# Mutating a Minibinder Against a Phage Tail Assembly Chaperone

The target was a phage tail assembly chaperone.

Target sequence: MNLNELRAAGGFIESALVRKEITWTRVPAGRKKAVSDTFQVFVRRNSFGAVERLFSAEGDQQSRNARYLAECIRLGETGEESLTYEQAYDLDPALGFLLLQAVGEVNRVEDAEKN

Starting binder sequence: QTTEGREEFDAGLSIDTARKAARLAARALLAEERGVLFFLISDDDFRLVSEKEFEEDDDFNSATFVYRAKSGGLLVVRARYLRREDQ

In silico complex, binder last:
Amino acid sequence: MNLNELRAAGGFIESALVRKEITWTRVPAGRKKAVSDTFQVFVRRNSFGAVERLFSAEGDQQSRNARYLAECIRLGETGEESLTYEQAYDLDPALGFLLLQAVGEVNRVEDAEKN
Amino acid sequence: QTTEGREEFDAGLSIDTARKAARLAARALLAEERGVLFFLISDDDFRLVSEKEFEEDDDFNSATFVYRAKSGGLLVVRARYLRREDQ
């Protein structure tokens, strides 16, 4: 196995973002009627170094889920905008969970069988 | 039993929406508890053991969902949702 063979086999994570659709339903403060929005977000694939950085954080002061979202979620028409950690931490809870699901779907390692 | 995660939020239009959101919330709580990424928690790592709905007021219901983690701890999620007006 050499580098060219490894690259051809998909050994390196592609930088292309994956588009995911989100439907977020909530009741705005002071309202009695739900609002539902369907929109696109972009998800960055995790590389080995990106995952390692998520776990090399300076102790337990940060939400690991919020760090994960800040690392992986992209907004804007072409995925040009990212969340800061603080923005991810301050997300509406239901929206945050939907985004985590989207990130998980893109970055899920299929452990189909231990054959 | 030694571990308890708690989350409360508005889940939108129905009990079905609340159930879906609560499961995601429970998974996120367990991931934080274990110190792992969200996708490393599977559906087999926790199970629903209690679901109780109640009316909060004229417009809203709440449901409390209790999950037991395979590791033995409890995850408690409370979701608020609109009671249907059009019925």

All structures were computer models, and all effects on binding were predicted from them rather than measured.

## Round 1: A28Q

Ala28 lay in helix 1 of the starting binder, which had no reliable placement on the target. When A28Q was tried, predicted binding dropped. The variant could not be placed either, so no contacts explained the loss. The starting design remained the parent sequence.

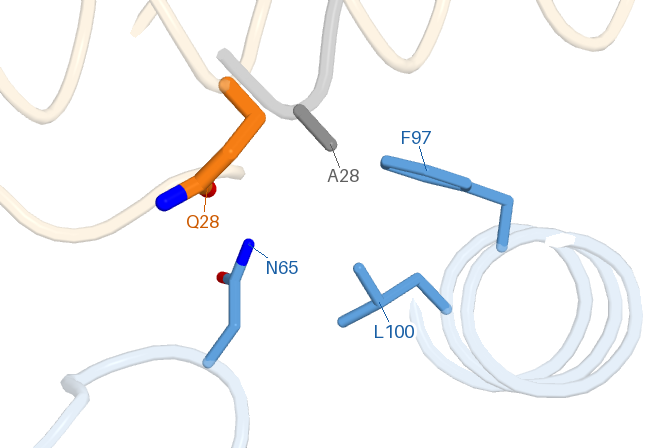
A28Q, with the old side chain in gray, the new one in orange, and target Asn65, Phe97 and Leu100 in blue. Each close-up shows one of several predicted models, with close polar atoms joined by dashes; some don't hold up in repeat predictions, and the text doesn't count them.

## Round 2: F38Y

F38Y added a hydroxyl to binder Phe38, a loop residue whose contacts were unknown. The modelled interaction was essentially undisturbed. The binder's position stayed uncertain, and the mutation was not kept.

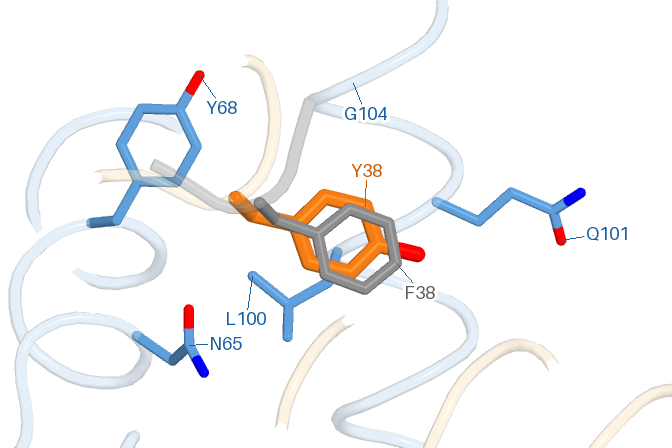
F38Y with target Asn65, Tyr68, Leu100, Gln101 and Gly104.

## Round 3: L37D

L37D put a negative charge in place of Leu37, in the same binder loop and likewise without assignable contacts. It weakened predicted binding and was discarded. Lost hydrophobic surface may have mattered, but there was no dependable complex to show this.

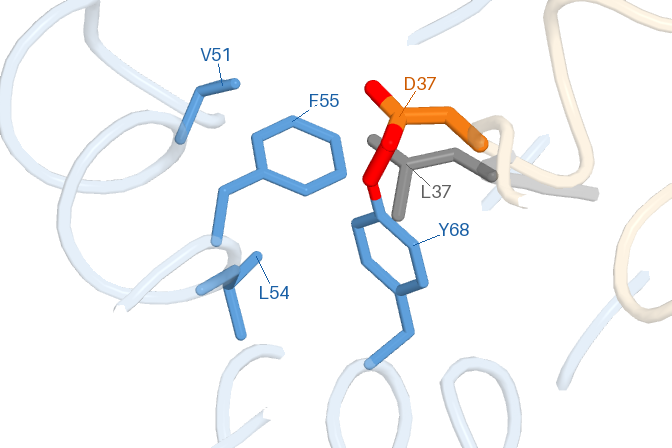
L37D with target Val51, Leu54, Phe55 and Tyr68.

## Round 4: L13V+L37S

Two binder loop leucines with no established partners became a smaller valine and a polar serine. The variant showed a loss in predicted affinity and was set aside. It found no settled position, and the two effects could not be separated.

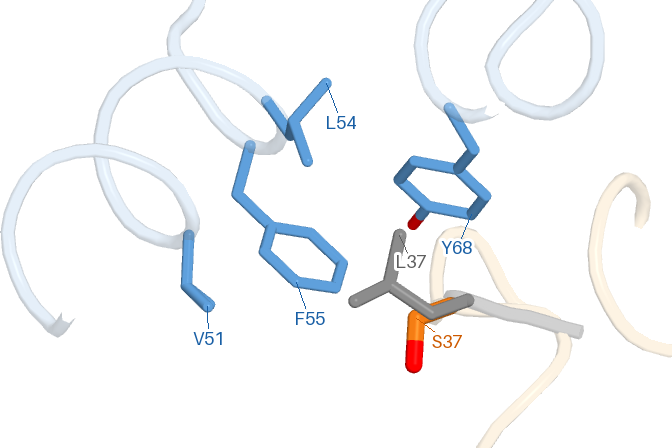
L37S with target Val51, Leu54, Phe55 and Tyr68.

## Round 5: L13N

L13N replaced binder Leu13, its contacts still undefined, with an amide of similar size. Predicted affinity improved, and the variant became the parent sequence. The binder now had a definable position, with Asn13 against target Ala34. A polar residue may have suited a partly exposed loop, although this contact alone hardly explained the gain.

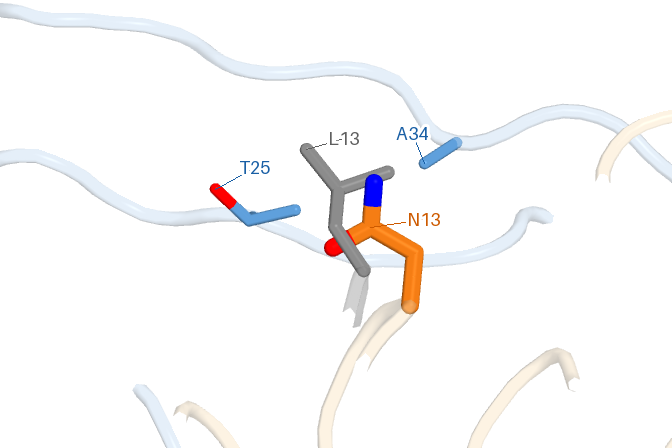
L13N with target Thr25 and Ala34.

## Round 6: E32Q+D86W

Binder Glu32, in helix 1, hydrogen-bonded to target Ser63 and Asn65 and to the backbone of Arg64 and Asn65. Binder Asp86, in a loop, lay against target Lys32, their backbones hydrogen-bonded. Within this binding region, E32Q+D86W had a roughly neutral influence on predicted binding and was not kept.

Gln32 only grazed target Ser63 and Asn65, and Trp86 had no lasting partner. The lost bonds apparently added little, perhaps because water could satisfy the same groups.

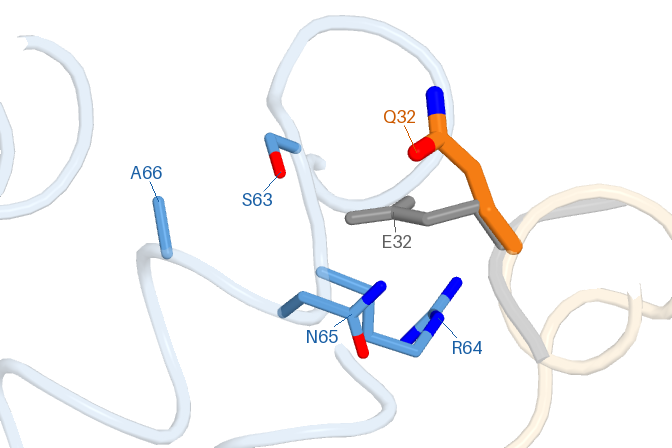
E32Q with target Ser63, Arg64, Asn65 and Ala66.

## Round 7: A25F+F38Y

Binder Ala25, in helix 1, rested on target Phe97, and binder Phe38 on target Leu100. When A25F+F38Y was tried, predicted binding dropped sharply, and the parent sequence stood.

The binder could no longer be placed reliably. A phenyl ring probably did not fit where a methyl group had met Phe97. F38Y alone had been neutral, but in a different background, so this remained an inference.

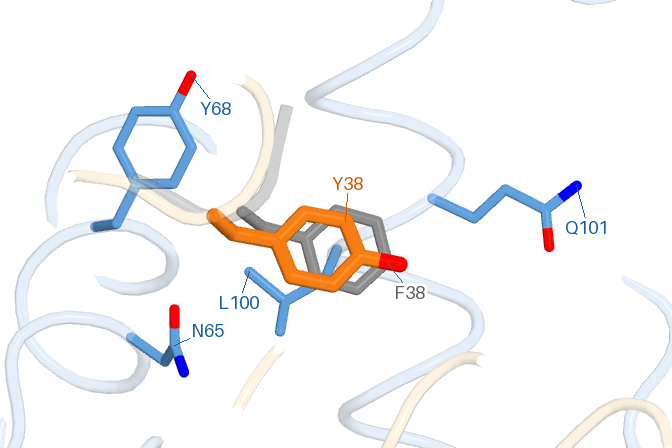
F38Y with target Asn65, Tyr68, Leu100 and Gln101.

## Round 8: E32N

E32N shortened and neutralized the binder glutamate that hydrogen-bonded to the target from Ser63 to Asn65. The computed interaction was about the same, and the mutation was not adopted. Asn32 merely brushed target Arg64, again suggesting that these bonds were dispensable.

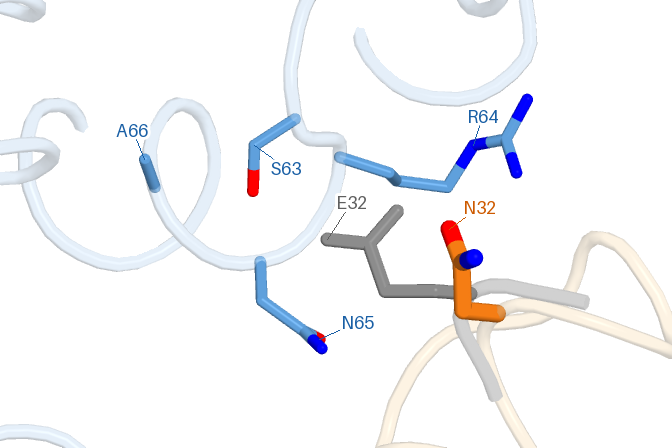
E32N with target Ser63, Arg64, Asn65 and Ala66.

## Round 9: G12P+F38W

Binder Gly12, in a loop, lightly touched target Thr25, Arg26 and Val27, while binder Phe38 met target Leu100. G12P+F38W weakened predicted binding and was discarded. The complex became ill-defined. Proline may have forbidden a backbone shape open to glycine, or tryptophan may have crowded its site.

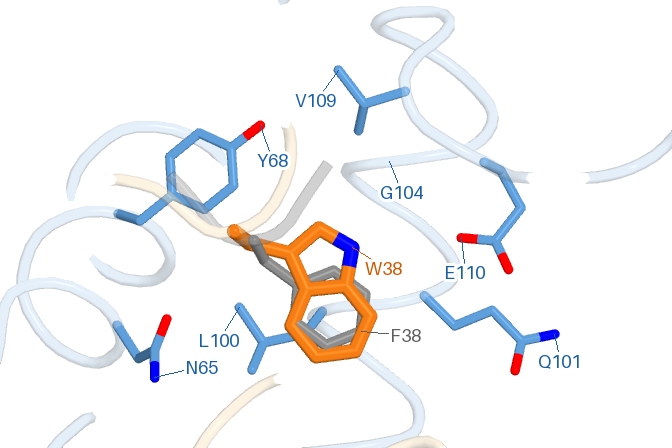
F38W with target Asn65, Tyr68, Leu100, Gln101, Gly104, Val109 and Glu110.

## Round 10: F9W

F9W enlarged binder Phe9, in strand 1, which lay against target Pro93 and Phe97. The variant lost predicted affinity and was not kept. Trp9 retained both partners and added target Ala94, so the contacts did not account for the loss. The larger ring may have fitted awkwardly against this target helix.

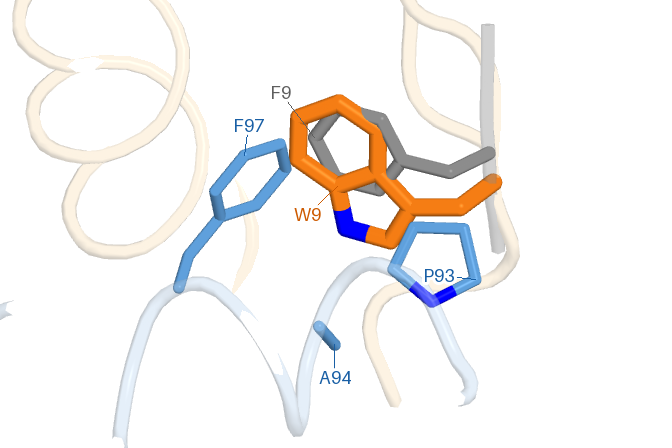
F9W with target Pro93, Ala94 and Phe97.

## Round 11: D86Q

D86Q removed the charge of binder Asp86, which touched target Lys32 and shared a backbone hydrogen bond with it. Predicted affinity was practically unaltered, and the parent sequence stood. Gln86 stayed against Lys32 without the bond, implying that neither bond nor charge mattered much.

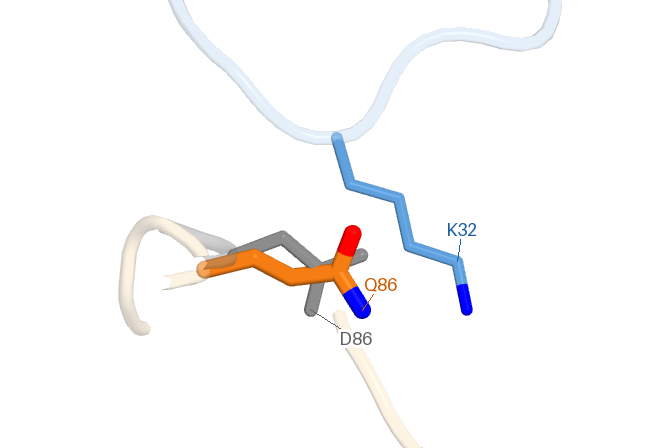
D86Q with target Lys32.

## Round 12: V36W+F38Y

Binder Val36 skimmed target Phe55 and Arg64, and its loop neighbor Phe38 contacted target Leu100. Within this loop, V36W+F38Y favored predicted binding, and both mutations entered the parent sequence.

Trp36 made the same faint contacts as valine, whereas Tyr38 reached target Tyr68 and Gln101 as well as Leu100. A ring with a polar tip plausibly suited that mixed surface. However, neither mutation was tested alone in this background, so the gain belonged to the pair.

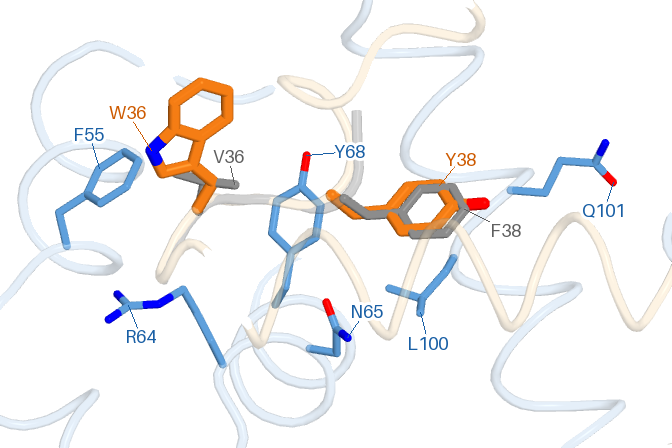
V36W+F38Y with target Phe55, Arg64, Asn65, Tyr68, Leu100 and Gln101.

## Round 13: L37D+E85K

Binder Leu37 nestled among target Leu54, Phe55, Arg64 and Tyr68. Binder Glu85, in a loop, touched target Lys33 and hydrogen-bonded to the backbone of Ala34. With L37D+E85K, modelled binding fell, and the pair was dropped.

Asp37 still touched target Phe55, and formed a salt bridge with Arg64 and a hydrogen bond to Tyr68. Lys85 only grazed target Lys32. Elsewhere, binder Phe39 reached target Val103, and the backbone of binder Ile41 bonded to target Arg108. These additions may not have repaid the cost of burying a carboxylate, and Lys85 may also have been repelled by the target's lysines.

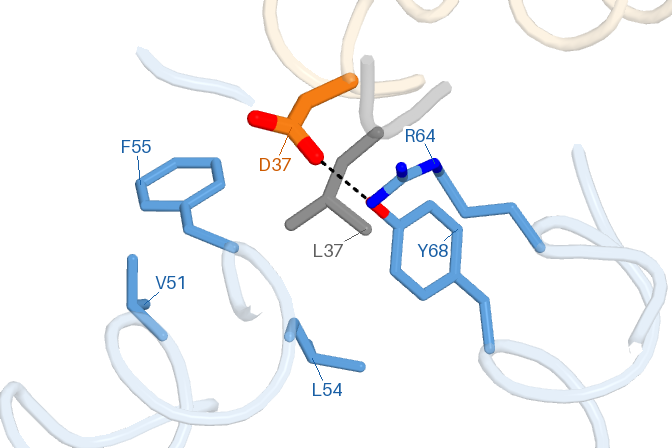
L37D with target Val51, Leu54, Phe55, Arg64 and Tyr68.

## Round 14: L82K+E85L

Binder Leu82, in strand 4, lay against target Val27, Lys32 and Lys33, while binder Glu85 engaged target Lys33 and Ala34. Due to L82K+E85L, the predicted interaction was severely undermined, and the parent sequence stood.

No trustworthy arrangement of the complex remained. Adding a positive charge and removing a negative one beside a lysine-rich target loop was a likely cause, though each mutation's share was unknown.

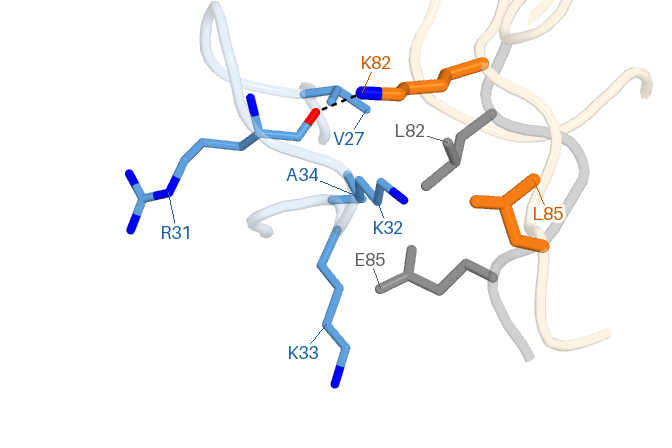
L82K+E85L with target Val27, Arg31, Lys32, Lys33 and Ala34.

## Round 15: A22V+E32A

In binder helix 1, Ala22 had no persistent target contact, and Glu32 bonded to target Ser63, Arg64 and Asn65. A22V+E32A weakened predicted binding and was rejected.

Val22 also stayed off the target, and Ala32 scarcely reached target Asn65. Since glutamine and asparagine had lost the same bonds harmlessly, valine may have disturbed the helix, or position 32 may have needed some polarity.

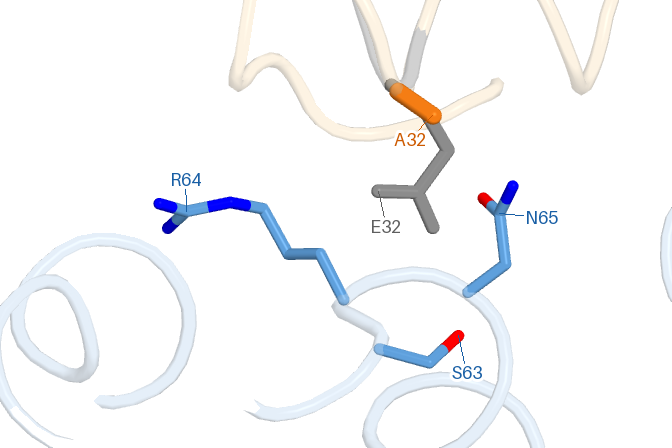
E32A with target Ser63, Arg64 and Asn65.

## Round 16: Y38W+E85W

Tryptophans replaced binder Tyr38, which contacted target Tyr68, Leu100 and Gln101, and binder Glu85, which engaged target Lys33 and Ala34. The variant showed a loss in computed affinity and was not kept.

Trp38 had the same partners as tyrosine, while Trp85 held none consistently. Either the lost glutamate contacts or a poorer fit of the larger ring at 38 could have been responsible.

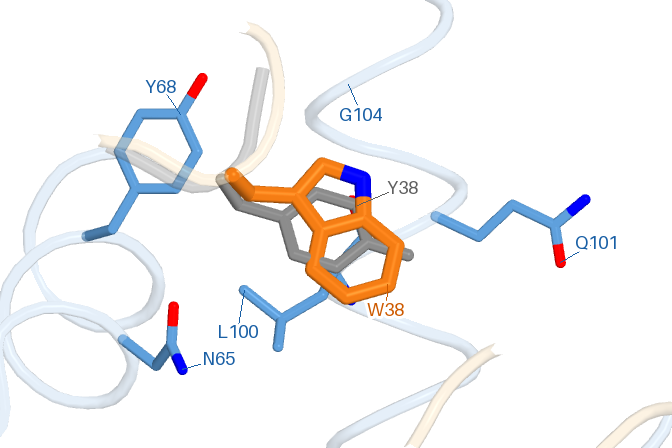
Y38W with target Asn65, Tyr68, Leu100, Gln101 and Gly104.

## Round 17: F39P

F39P replaced binder Phe39, a loop residue lying against target Tyr68 and Arg108. Predicted affinity improved, and the mutation was carried forward.

Pro39 kept target Tyr68 and exchanged Arg108 for Gly104 and Asn107, while binder Leu40 gained target Val109. Proline restricts the backbone, and it may have held the loop in a shape that fitted closely against the end of the target helix.

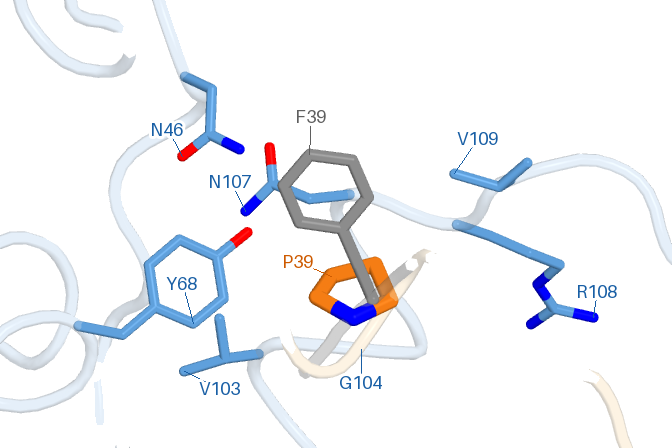
F39P with target Asn46, Tyr68, Val103, Gly104, Asn107, Arg108 and Val109.

## Round 18: E7V

Binder Glu7, in strand 1, lay against target Phe97. At this site, E7V favored predicted binding and joined the parent sequence.

Val7 touched Phe97 only lightly, but binder Phe9 gained target Ala94. The benefit may have come from removing a charge beside a hydrophobic patch, or from valine's preference for strands.

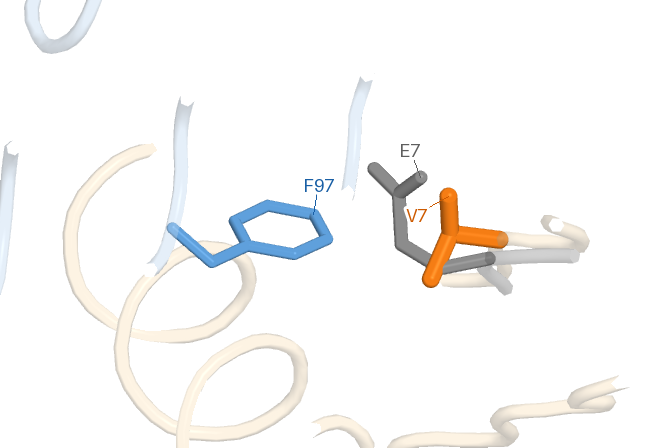
E7V with target Phe97.

## Round 19: F9V+A21L

Binder Phe9 covered target Pro93, Ala94 and Phe97, while binder Ala21, in helix 1, just reached Phe97. When F9V+A21L was tried, predicted binding rose, and both mutations were kept.

Val9 preserved the partners of phenylalanine, and Leu21 settled against target Ala94 and Leu98. Binder Val7 now sat firmly on target Phe97, and binder Asp10 met target Arg26 and hydrogen-bonded to the backbone of Val27. Shifting bulk from strand to helix may have let the strand approach more closely, although neither mutation was isolated.

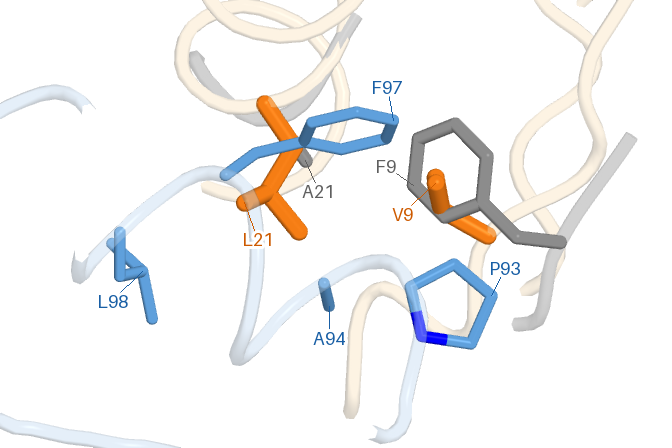
F9V+A21L with target Pro93, Ala94, Phe97 and Leu98.

## The final design

The best design came from round 19 and carried E7V+F9V+L13N+A21L+V36W+F38Y+F39P. Its predicted binding was far better than that of the start, and its interface was modelled with confidence.

Final binder sequence: QTTEGRVEVDAGNSIDTARKLARLAARALLAEERGWLYPLISDDDFRLVSEKEFEEDDDFNSATFVYRAKSGGLLVVRARYLRREDQ

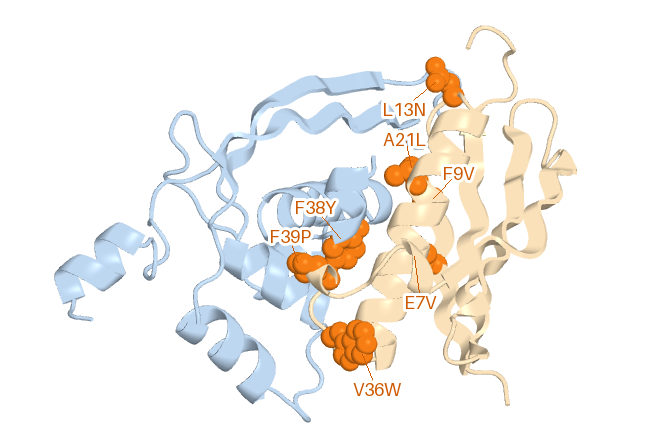
The final complex, with the target in pale blue, the binder in pale orange, and side chains that differ from the start as orange spheres.

## What this target wants from a binder

The predictions favored small and medium aliphatic side chains over target Pro93, Ala94, Phe97 and Leu98. Binder Val7, Val9, Leu21, Leu24, Ala25 and Ala28 covered this patch. Glutamate at 7 and tryptophan at 9 were disfavored, as probably was a large ring at 25.

A binder loop carried the region around target Tyr68. Here the predictions favored hydrophobic Leu37 against target Val51, Leu54 and Phe55, followed in the binder by Tyr38, which arrived with Trp36, and compact, rigid Pro39. Every variant with a polar residue at 37 or tryptophan at 38 fared worse, though most carried a second mutation.

Along the target's basic stretch from Arg26 to Ala34, the predictions favored binder Asn13 over leucine. Hydrophobic binder Phe60 and Leu82 met target Val27, acidic binder Asp10 met target Arg26, and binder Asp59 formed a salt bridge with target Lys32. The paired mutations argued against lysine at binder positions 82 and 85.

The hydrogen bonds of binder Glu32 and Asp86 could be lost at little predicted cost. Overall, the predictions favored closely fitted nonpolar packing, and neither a larger side chain nor an added polar bond guaranteed a gain.